# Designing a minibinder against a Polymerase beta nucleotidyltransferase domain-containing protein from Saganbacteria

Target: MFKRKLKMVTKEKADKVVDEIKKAVEPDEIYLFGSYVSGQTKENSDLDICIIKNDVKDKHQLLLKAKKSLINIGLPIDMLLFSKEGFTRRQNIWGSVQYEIFHKGRKVYGK

Starting binder: MDEFTKKFLDLLQDQLEPDDADLGRVRIEPKDIISSNKLKPSRSYIKFRKKSRKKFLIMLPLFIVHVLINYA

In silico complex, binder last:
């Protein structure tokens, strides 16, 4: 019946999430971080995503659009959204979430 | 500055500087209603903030001892 548990984060599901975010958000960069990247995924683990995008005019509308594009994937997803300047300002502050994303995360989209 | 002092000062900065994700934080769950305009806060961000605070609280007394040994 099942080859894998429905709530496990797989590479196929992570790739689909990234593709949907590219279409819905048109981001500048995407990082994955947390348990998926460290290899510690468990049943019901979240997929943790950092989106970097400048010049966001209506963040509520953008986040709703992303939510609607991702809701059918069947995973719990946590998204963080930063400007490039806001991310860069804290990326070398040990203990910050930006430090974790930049140094221990995986950049999966962007220059 | 030595590595221990830099890590402590970074943790202190992380506690004191407001950091509420500068554009947004959102959680999506499989049971969410697609027609809802409601956005849930990220639980992973909250967990990370709690970890940062715990590191700070552990390192604070160690930093005081570090200063006394090296600068007293």

Every structure and binding effect described here comes from computation; none has been measured in a laboratory.

## Trial 1: D19S/R49F

If the binder undergoes D19S/R49F, its complex with the target is predicted to form less readily than that of the starting design. Asp19 sits in the loop after the binder's first helix, where it lies against target Arg90 and forms a salt bridge with it. Ser19 still touches Arg90 and gains a hydrogen bond to target Gln98, but it has no charge to offer. Arg49, on the second helix, starts out near the like-charged Arg90, and Phe49 finds no lasting contact in its place. Binder Glu17 also loses its salt bridge to Arg90. The likeliest reason for the drop is the loss of negative charge facing Arg90, though the two mutations are not separated. The starting design remains the working design.

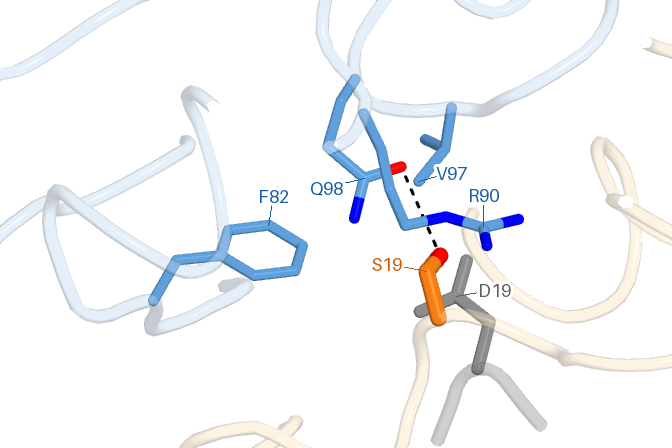
Close-up of D19S, with the old side chain in gray, the new one in orange and target residues Phe82, Arg90, Val97 and Gln98 in blue. The close-ups each come from a single predicted structure, whose polar contacts are dashed; the description keeps to bonds found in a majority of the models.

## Trial 2: L23M/D32Y

Predicted affinity class for L23M/D32Y: unaltered. Leu23, in the loop leading to the binder's strand, packs on target Val56, Leu81, Phe82 and Ser83, and its backbone hydrogen-bonds to Lys59 and Leu81. Met23 keeps only the contact with Phe82. Asp32, in the loop after the strand, rests on target Ile71; Tyr32 settles on nothing in particular. Binder Ile28 also lets go of Ile71, while the backbone of binder Asp22 picks up a hydrogen bond to Lys59. That bond may offset part of the loss, but the contacts do not really explain why so much can go at so little predicted cost. The working design does not change.

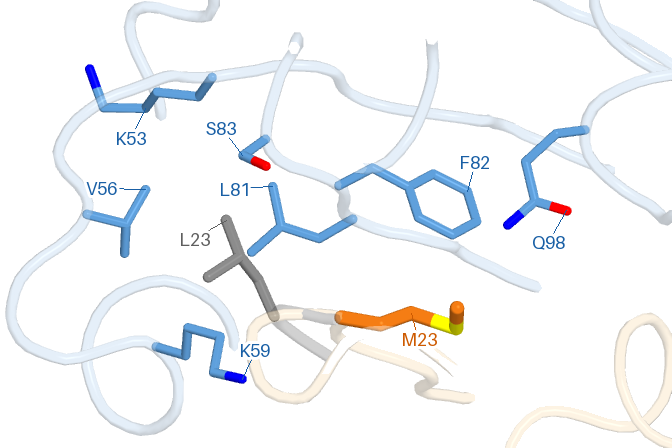
Close-up of L23M with target residues Lys53, Val56, Lys59, Leu81, Phe82, Ser83 and Gln98.

## Trial 3: K6Y/E29Q

If K6Y/E29Q were made, binding of this binder to the target would probably be compromised. Both positions lie at the margins of the interface. Residue 6, on the first helix, only grazes target Asn92, as Lys or as Tyr. Residue 29, just after the strand, makes equally slight contact with target Ile71 and Pro76 before and after. The changes appear elsewhere: binder Ile28 loses Ile71, Ser44 loses its hydrogen bond to target Asp78, and the backbone of Asn37 gains one to His60. Nothing at the mutated positions themselves accounts for the result. The working design is still the starting one.

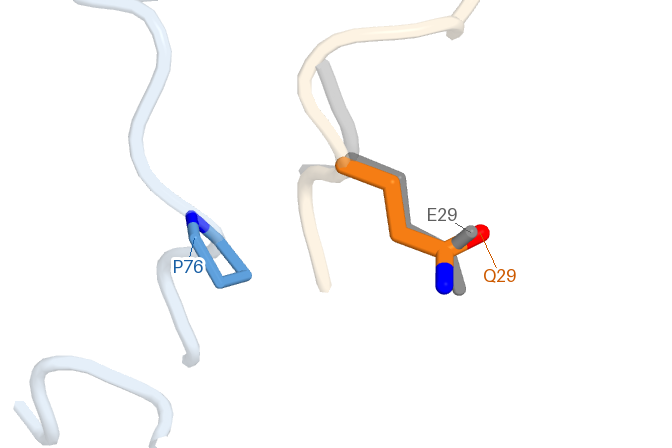
Close-up of E29Q with target residue Pro76.

## Trial 4: G24Y/S42L

If the binder undergoes G24Y/S42L, its complex with the target is predicted to form far less readily. Gly24 lies just before the strand and pairs backbone to backbone with target Leu81. Ser42, in the loop before the second helix, hydrogen-bonds to target Asp78 and packs against it. With both mutations in place, the model no longer positions either residue reliably, so their new contacts cannot be read. One plausible reason is that the large Tyr side chain does not fit where Gly sat close to the target. Leu42 also cannot replace the hydrogen bond of Ser42, and the pair leaves the two effects tangled. The working design stands.

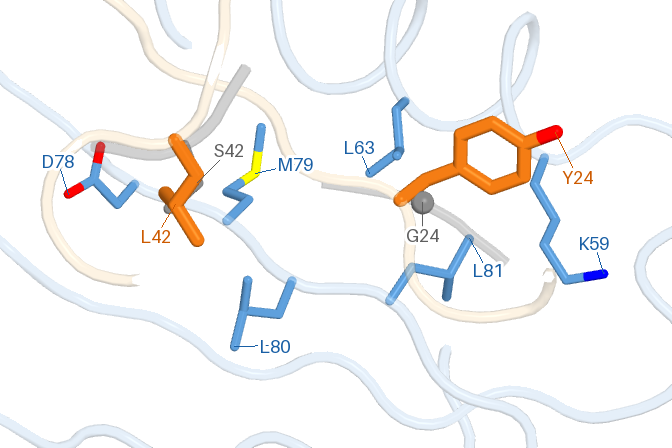
Close-up of G24Y and S42L with target residues Lys59, Leu63, Asp78, Met79, Leu80 and Leu81.

## Trial 5: D10S/D14E

Predicted affinity class for D10S/D14E: compromised. Asp10 and Asp14 are both on the binder's first helix. Asp10 packs on target Ile93 and Trp94, and its side chain hydrogen-bonds to the backbone of Trp94. Ser10 keeps the packing but loses that hydrogen bond. Glu14 holds on to the salt bridge with target Arg90 and the contact with Ser96, and adds Gly95. Binder Gln13 drops its contact with Ile93. Since position 14 keeps its interactions, the missing hydrogen bond at position 10 is the more likely cause, though this trial cannot prove it. The working design is retained.

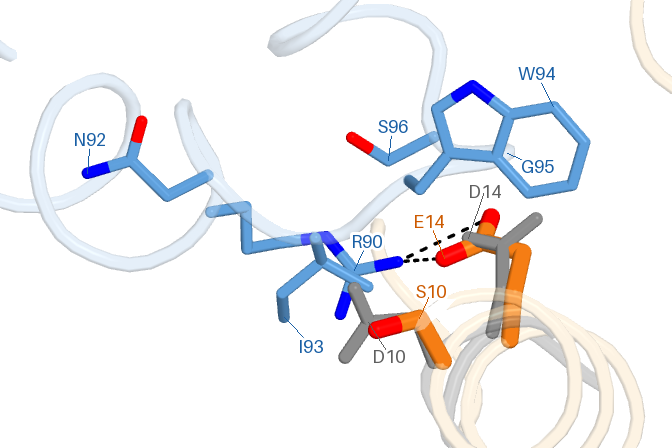
Close-up of D10S and D14E with target residues Arg90, Asn92, Ile93, Trp94, Gly95 and Ser96.

## Trial 6: V26A/I33N

If V26A/I33N were made, binding of this binder to the target would probably be improved. Val26, on the strand, packs on target Leu63 and Met79 and pairs with the backbone of Met79. Ala26 gives up the side-chain contact with Met79 but keeps Leu63 and the backbone pairing. Ile33, in the loop after the strand, only skims target Lys67 and Ile71; at Asn33 the backbone hydrogen-bonds to Lys67. Binder Asp20 gains a salt bridge with target Arg89, while Asp19 loses its own with Arg90. The preserved backbone pairing may be why the smaller side chain at 26 is tolerated, but the gain belongs to the pair. Both mutations are carried forward into the new working design.

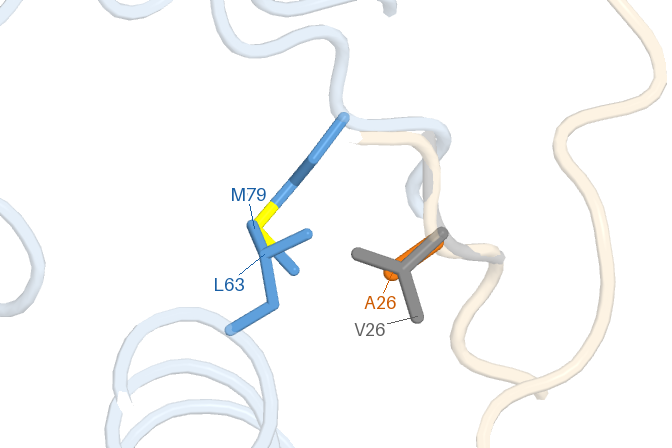
Close-up of V26A with target residues Leu63 and Met79.

## Trial 7: P18F/R27Y

If the binder undergoes P18F/R27Y, its complex with the target is predicted to form less readily. Arg27, on the strand, makes salt bridges with target Asp46 and Asp78. Tyr27 hydrogen-bonds to Asp46 and packs more widely, over Asp46, Pro76, Ile77 and Asp78, but carries no positive charge. Residue 18, in the loop after the first helix, touches the target only lightly: Arg90 as Pro, Arg89 and Arg90 as Phe. Binder Asp20 also loses its salt bridge with Arg89. The simplest inference is that extra packing does not make up for a lost positive charge between two acids. The working design keeps Pro18 and Arg27.

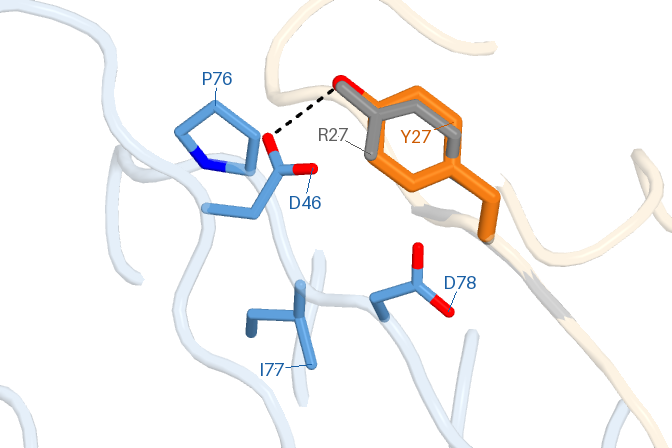
Close-up of R27Y with target residues Asp46, Pro76, Ile77 and Asp78.

## Trial 8: D10P/F48V

Predicted affinity class for D10P/F48V: severely compromised. On the first helix, Pro10 keeps contact with target Ile93 but loses both the packing on Trp94 and the hydrogen bond to its backbone. On the second helix, Phe48 packs on target Phe33, Val97 and Glu100, whereas the smaller Val48 reaches only Val97. Nearby on the first helix, binder Lys7 loses Trp94 and Gln13 loses Ile93. Proline is a poor fit within a helix, which may explain why its neighbors lose contact too. The share owed to F48V cannot be told apart. The working design goes on unchanged.

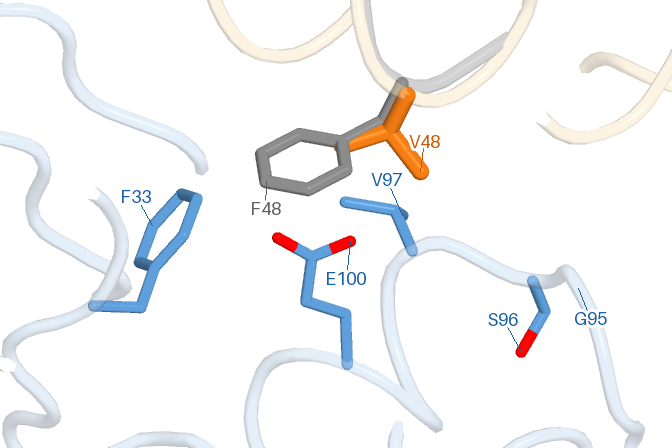
Close-up of F48V with target residues Phe33, Gly95, Ser96, Val97 and Glu100.

## Trial 9: D22E/G24I

If D22E/G24I were made, binding of this binder to the target would probably be compromised. Both residues are in the loop before the strand. Asp22 hydrogen-bonds to the side chain and backbone of target Ser83. Glu22 loses both bonds and comes near the like-charged target Glu85, though its backbone now hydrogen-bonds to Lys59. Ile24 keeps the backbone pairing with target Leu81 and packs on Lys59, Leu63 and Leu81. The backbones of binder Ala21 and Leu23 let go of Lys59. A likely reason is the exchange of good hydrogen bonds for charge repulsion at position 22, with any effect of Ile24 unresolved. Asp22 and Gly24 stay in the working design.

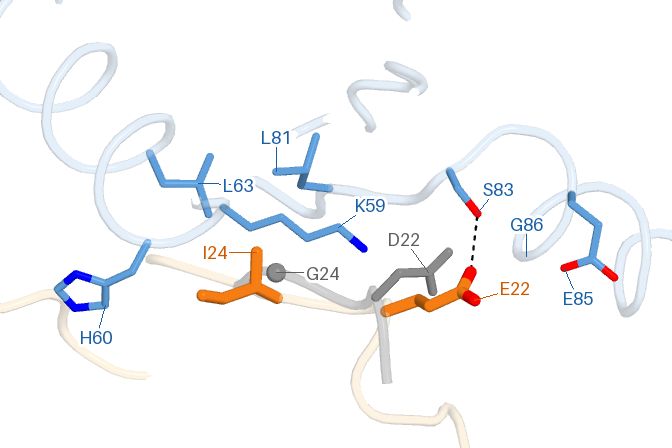
Close-up of D22E and G24I with target residues Lys59, His60, Leu63, Leu81, Ser83, Glu85 and Gly86.

## Trial 10: E17Y/R49W

If the binder undergoes E17Y/R49W, its complex with the target is predicted to form less readily. Glu17, in the loop after the first helix, makes a salt bridge with target Arg90. Tyr17 loses it and keeps only a hydrogen bond from its backbone to Arg90. Residue 49, on the second helix, has no lasting contact as Arg or as Trp. Binder Asp19 compensates in part, gaining a salt bridge with Arg90 and a hydrogen bond to target Gln98, but Asp22 leaves Ser83 and Tyr45 leaves Leu80. The loss of an acid beside Arg90 is a reasonable explanation, if not a proven one. The working design is unaffected.

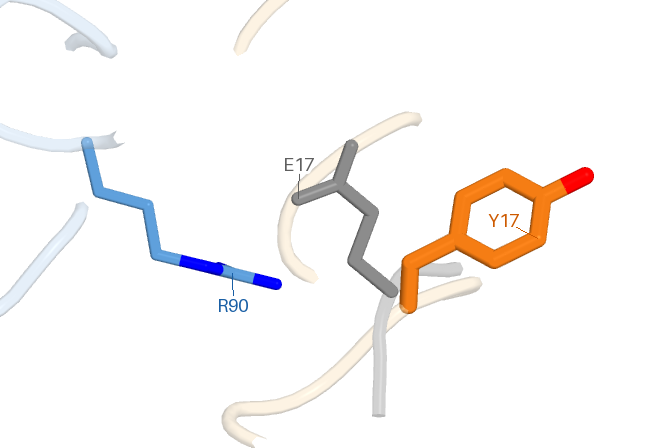
Close-up of E17Y with target residue Arg90.

## Trial 11: D14T/S52R

Predicted affinity class for D14T/S52R: unaltered. In this working design Asp14, on the first helix, packs on target Ser96, and Thr14 does the same. Ser52, on the second helix, just reaches target Gly95; Arg52 instead comes close to Arg90, which has the same charge. Binder Glu17 loses its salt bridge with Arg90, while Ser44 regains its hydrogen bond to target Asp78. Such gains and losses may roughly cancel, and a small polar residue seems enough to hold the contact at position 14. With no predicted gain, the working design is kept.

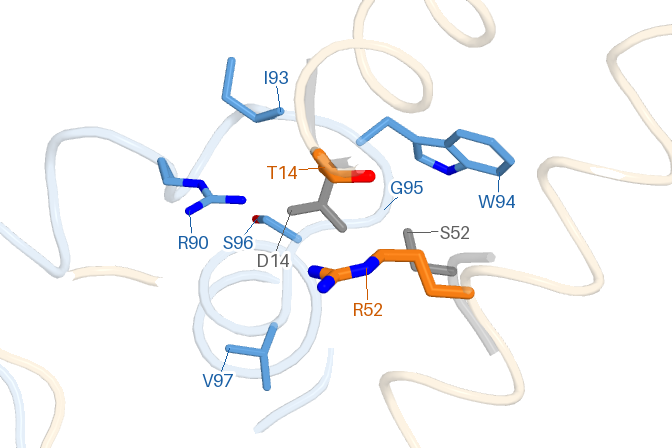
Close-up of D14T and S52R with target residues Arg90, Ile93, Trp94, Gly95, Ser96 and Val97.

## Trial 12: K7L/G24S

If K7L/G24S were made, binding of this binder to the target would probably be compromised. Residue 7, on the first helix, packs on target Trp94 as Lys and as Leu. Ser24 keeps the backbone pairing with target Leu81 and adds packing on Lys59 and Leu81. Around it, the loop rearranges: the backbones of binder Ala21 and Leu23 lose their hydrogen bonds to Lys59, while Asp22 gains a salt bridge and a backbone hydrogen bond to the same residue. Binder Leu39 also leaves target Lys67. The direct contacts look sound, so they do not explain the decline. The working design retains Lys7 and Gly24.

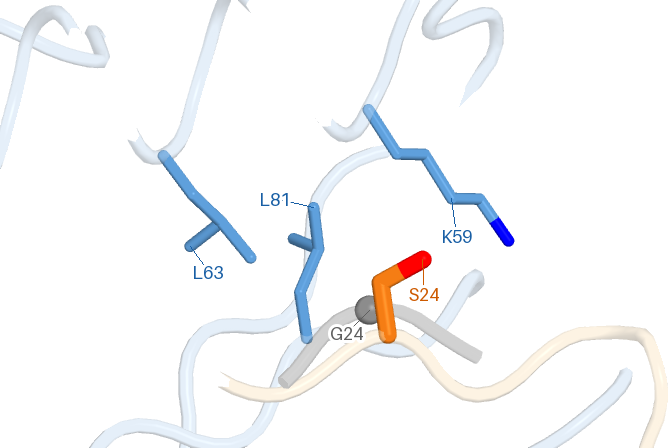
Close-up of G24S with target residues Lys59, Leu63 and Leu81.

## Trial 13: D10E/R43N

If the binder undergoes D10E/R43N, its complex with the target is predicted to form far less readily. Yet Glu10, on the first helix, still packs on target Ile93 and Trp94 and still hydrogen-bonds to the backbone of Trp94. At the start of the second helix, residue 43 hydrogen-bonds to target Asp78 through its backbone, as Arg and as Asn. The listed losses are the backbone hydrogen bonds from binder Ala21 and Leu23 to target Lys59. R43N does remove a positive charge near an acid, which may matter, but the contacts do not account for so large a fall. The working design remains in place.

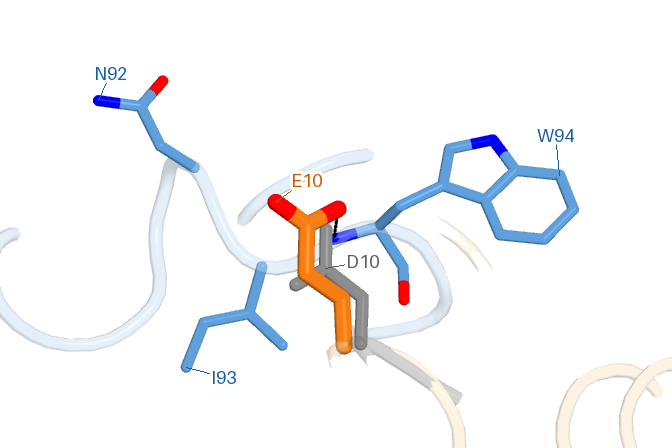
Close-up of D10E with target residues Asn92, Ile93 and Trp94.

## Trial 14: D20E/R25Q

Predicted affinity class for D20E/R25Q: improved. Asp20, in the loop after the first helix, makes a salt bridge with target Arg89. Glu20 gives that up, packs on Phe82 and hydrogen-bonds to both the side chain and the backbone of Ser83. Arg25, at the start of the strand, packs on target Leu80; Gln25 makes only glancing contact with Leu63, Met79 and Leu80. Binder Asp19 regains its salt bridge with Arg90 and a hydrogen bond to Gln98, while Asp22 yields its hydrogen bonds with Ser83. The longer Glu side chain probably helps position 20 reach Ser83, though R25Q may contribute as well. Both mutations join the working design.

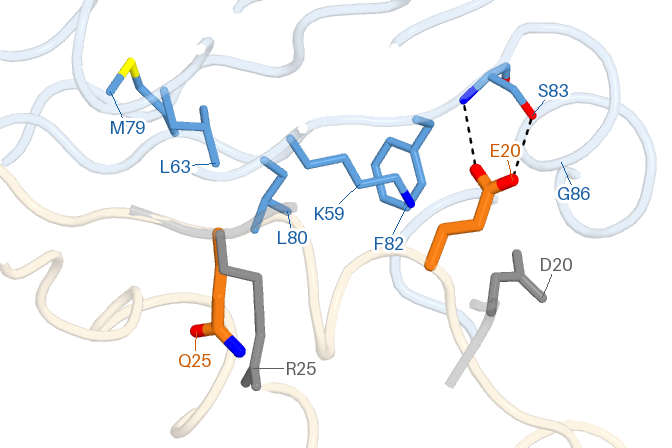
Close-up of D20E and R25Q with target residues Lys59, Leu63, Met79, Leu80, Phe82, Ser83 and Gly86.

## Trial 15: E17D/N33F

If E17D/N33F were made, binding of this binder to the target would probably be untouched. In the loop after the first helix, Glu17 pairs with target Arg90, and the shorter Asp17 pairs with neighboring Arg89 instead. In the loop after the strand, residue 33 only brushes target Lys67 and Ile71, as Asn or as Phe. Binder Glu20 now lies near the like-charged target Glu85. The negative charge kept at position 17 probably explains why little changes. The working design keeps Glu17 and Asn33.

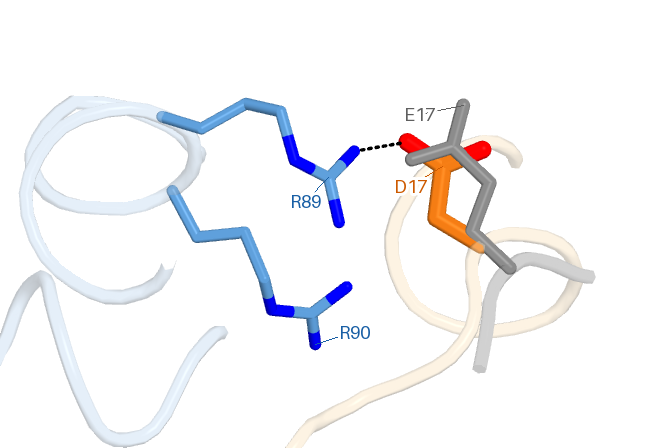
Close-up of E17D with target residues Arg89 and Arg90.

## Trial 16: L11M/D14S

If the binder undergoes L11M/D14S, its complex with the target is predicted to form more readily. Both residues are on the first helix. Leu11 packs on target Trp94; Met11 keeps that contact, extends it to Gly95 and gains a backbone-to-backbone hydrogen bond with Trp94. Asp14 gives up its salt bridge with target Arg90, but Ser14 still packs on Ser96 and adds Gly95. The added contacts around Trp94 and Gly95 may outweigh the lost charge pair, which binder Glu17 and Asp19 can still supply at Arg90. Credit is shared between the two mutations, and both enter the working design.

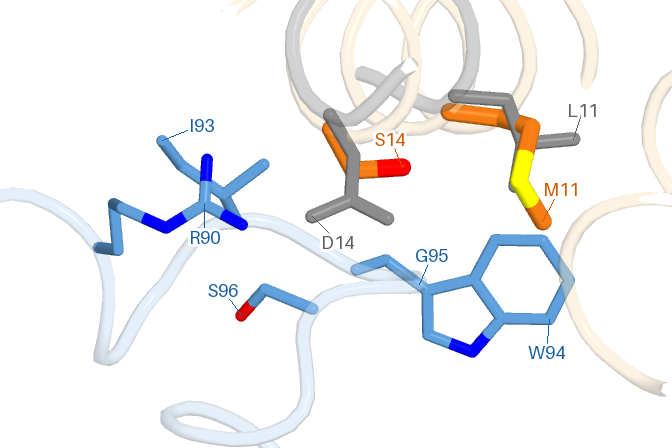
Close-up of L11M and D14S with target residues Arg90, Ile93, Trp94, Gly95 and Ser96.

## Trial 17: N37E/F48L

Predicted affinity class for N37E/F48L: compromised. Residue 37, in the loop before the second helix, keeps its backbone hydrogen bond to target His60 and its packing on Leu64 whether Asn or Glu. On the second helix, Phe48 packs on target Gly95, Ser96, Val97 and Glu100. Leu48 loses Gly95 and Ser96 and touches Phe33 instead. On the first helix, binder Asp10 loses Trp94 altogether, and Met11 loses its backbone hydrogen bond there. Leu is smaller than Phe and has no aromatic ring, which may loosen this region, but N37E is not ruled out. The working design from trial 16 stands.

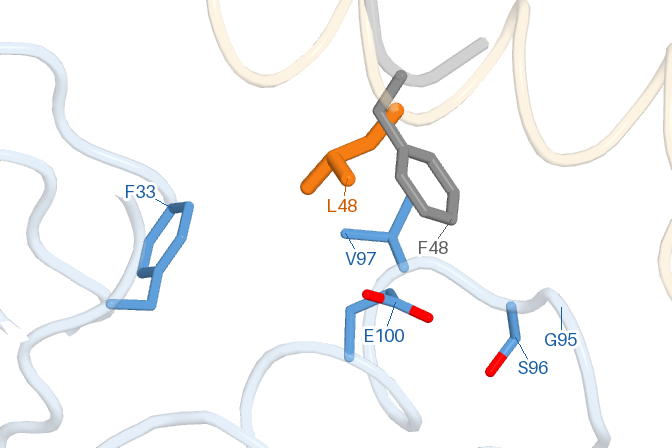
Close-up of F48L with target residues Phe33, Gly95, Ser96, Val97 and Glu100.

## The best design

The best design overall is the one from trial 16. It carries L11M, D14S, D20E, R25Q, V26A and I33N, and is predicted to bind far better than the starting design.

Final binder: MDEFTKKFLDMLQSQLEPDEADLGQARIEPKDNISSNKLKPSRSYIKFRKKSRKKFLIMLPLFIVHVLINYA

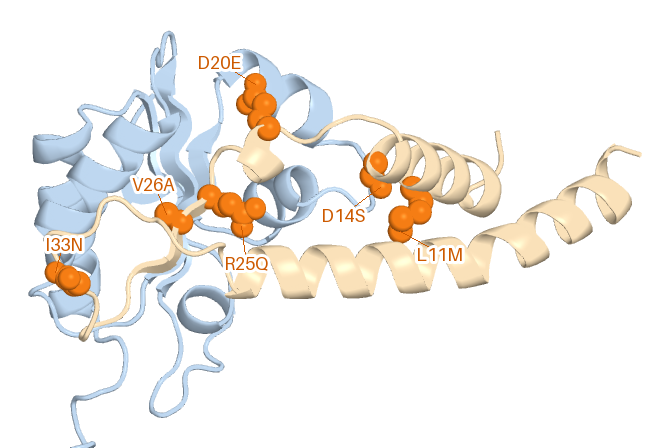
The whole final complex, with the target in pale blue, the binder in pale orange and the side chains that differ from the start shown as orange spheres.

## What this target wants from a binder

The predictions favor acids facing target Arg89 and Arg90. Glu17 and Asp19 fill this role, and replacing either with a neutral residue accompanies a predicted loss, whereas Asp at 17 is tolerated. Position 14 is different: it can be a small polar residue, and Ser there is part of the best design. On the other side, target Asp46 and Asp78 favor a positive charge at position 27, with Ser42 and Ser44 hydrogen-bonding to Asp78.

Around target Trp94, the predictions favor keeping Asp10. Ser, Pro and Glu there all belong to losing pairs, although the contacts do not explain the Glu result. Met11 suits the same patch, and a large aromatic at 48 looks better than Val or Leu.

Along the strand, backbone pairing with target Leu81, Met79 and Ile77 is the constant feature. Gly24 is best left alone, since Tyr, Ile and Ser all came with predicted losses, while Ala is acceptable at 26. Near target Ser83, Glu20 is favored, but Glu at 22 risks repulsion from Glu85.

What to avoid, then, is neutralizing the charges that face Arg90 or Asp46 and Asp78, putting proline in the first helix, adding side chains at Gly24, and shrinking Phe48. Because every trial changed two residues at once, these are well-grounded leads, not isolated effects.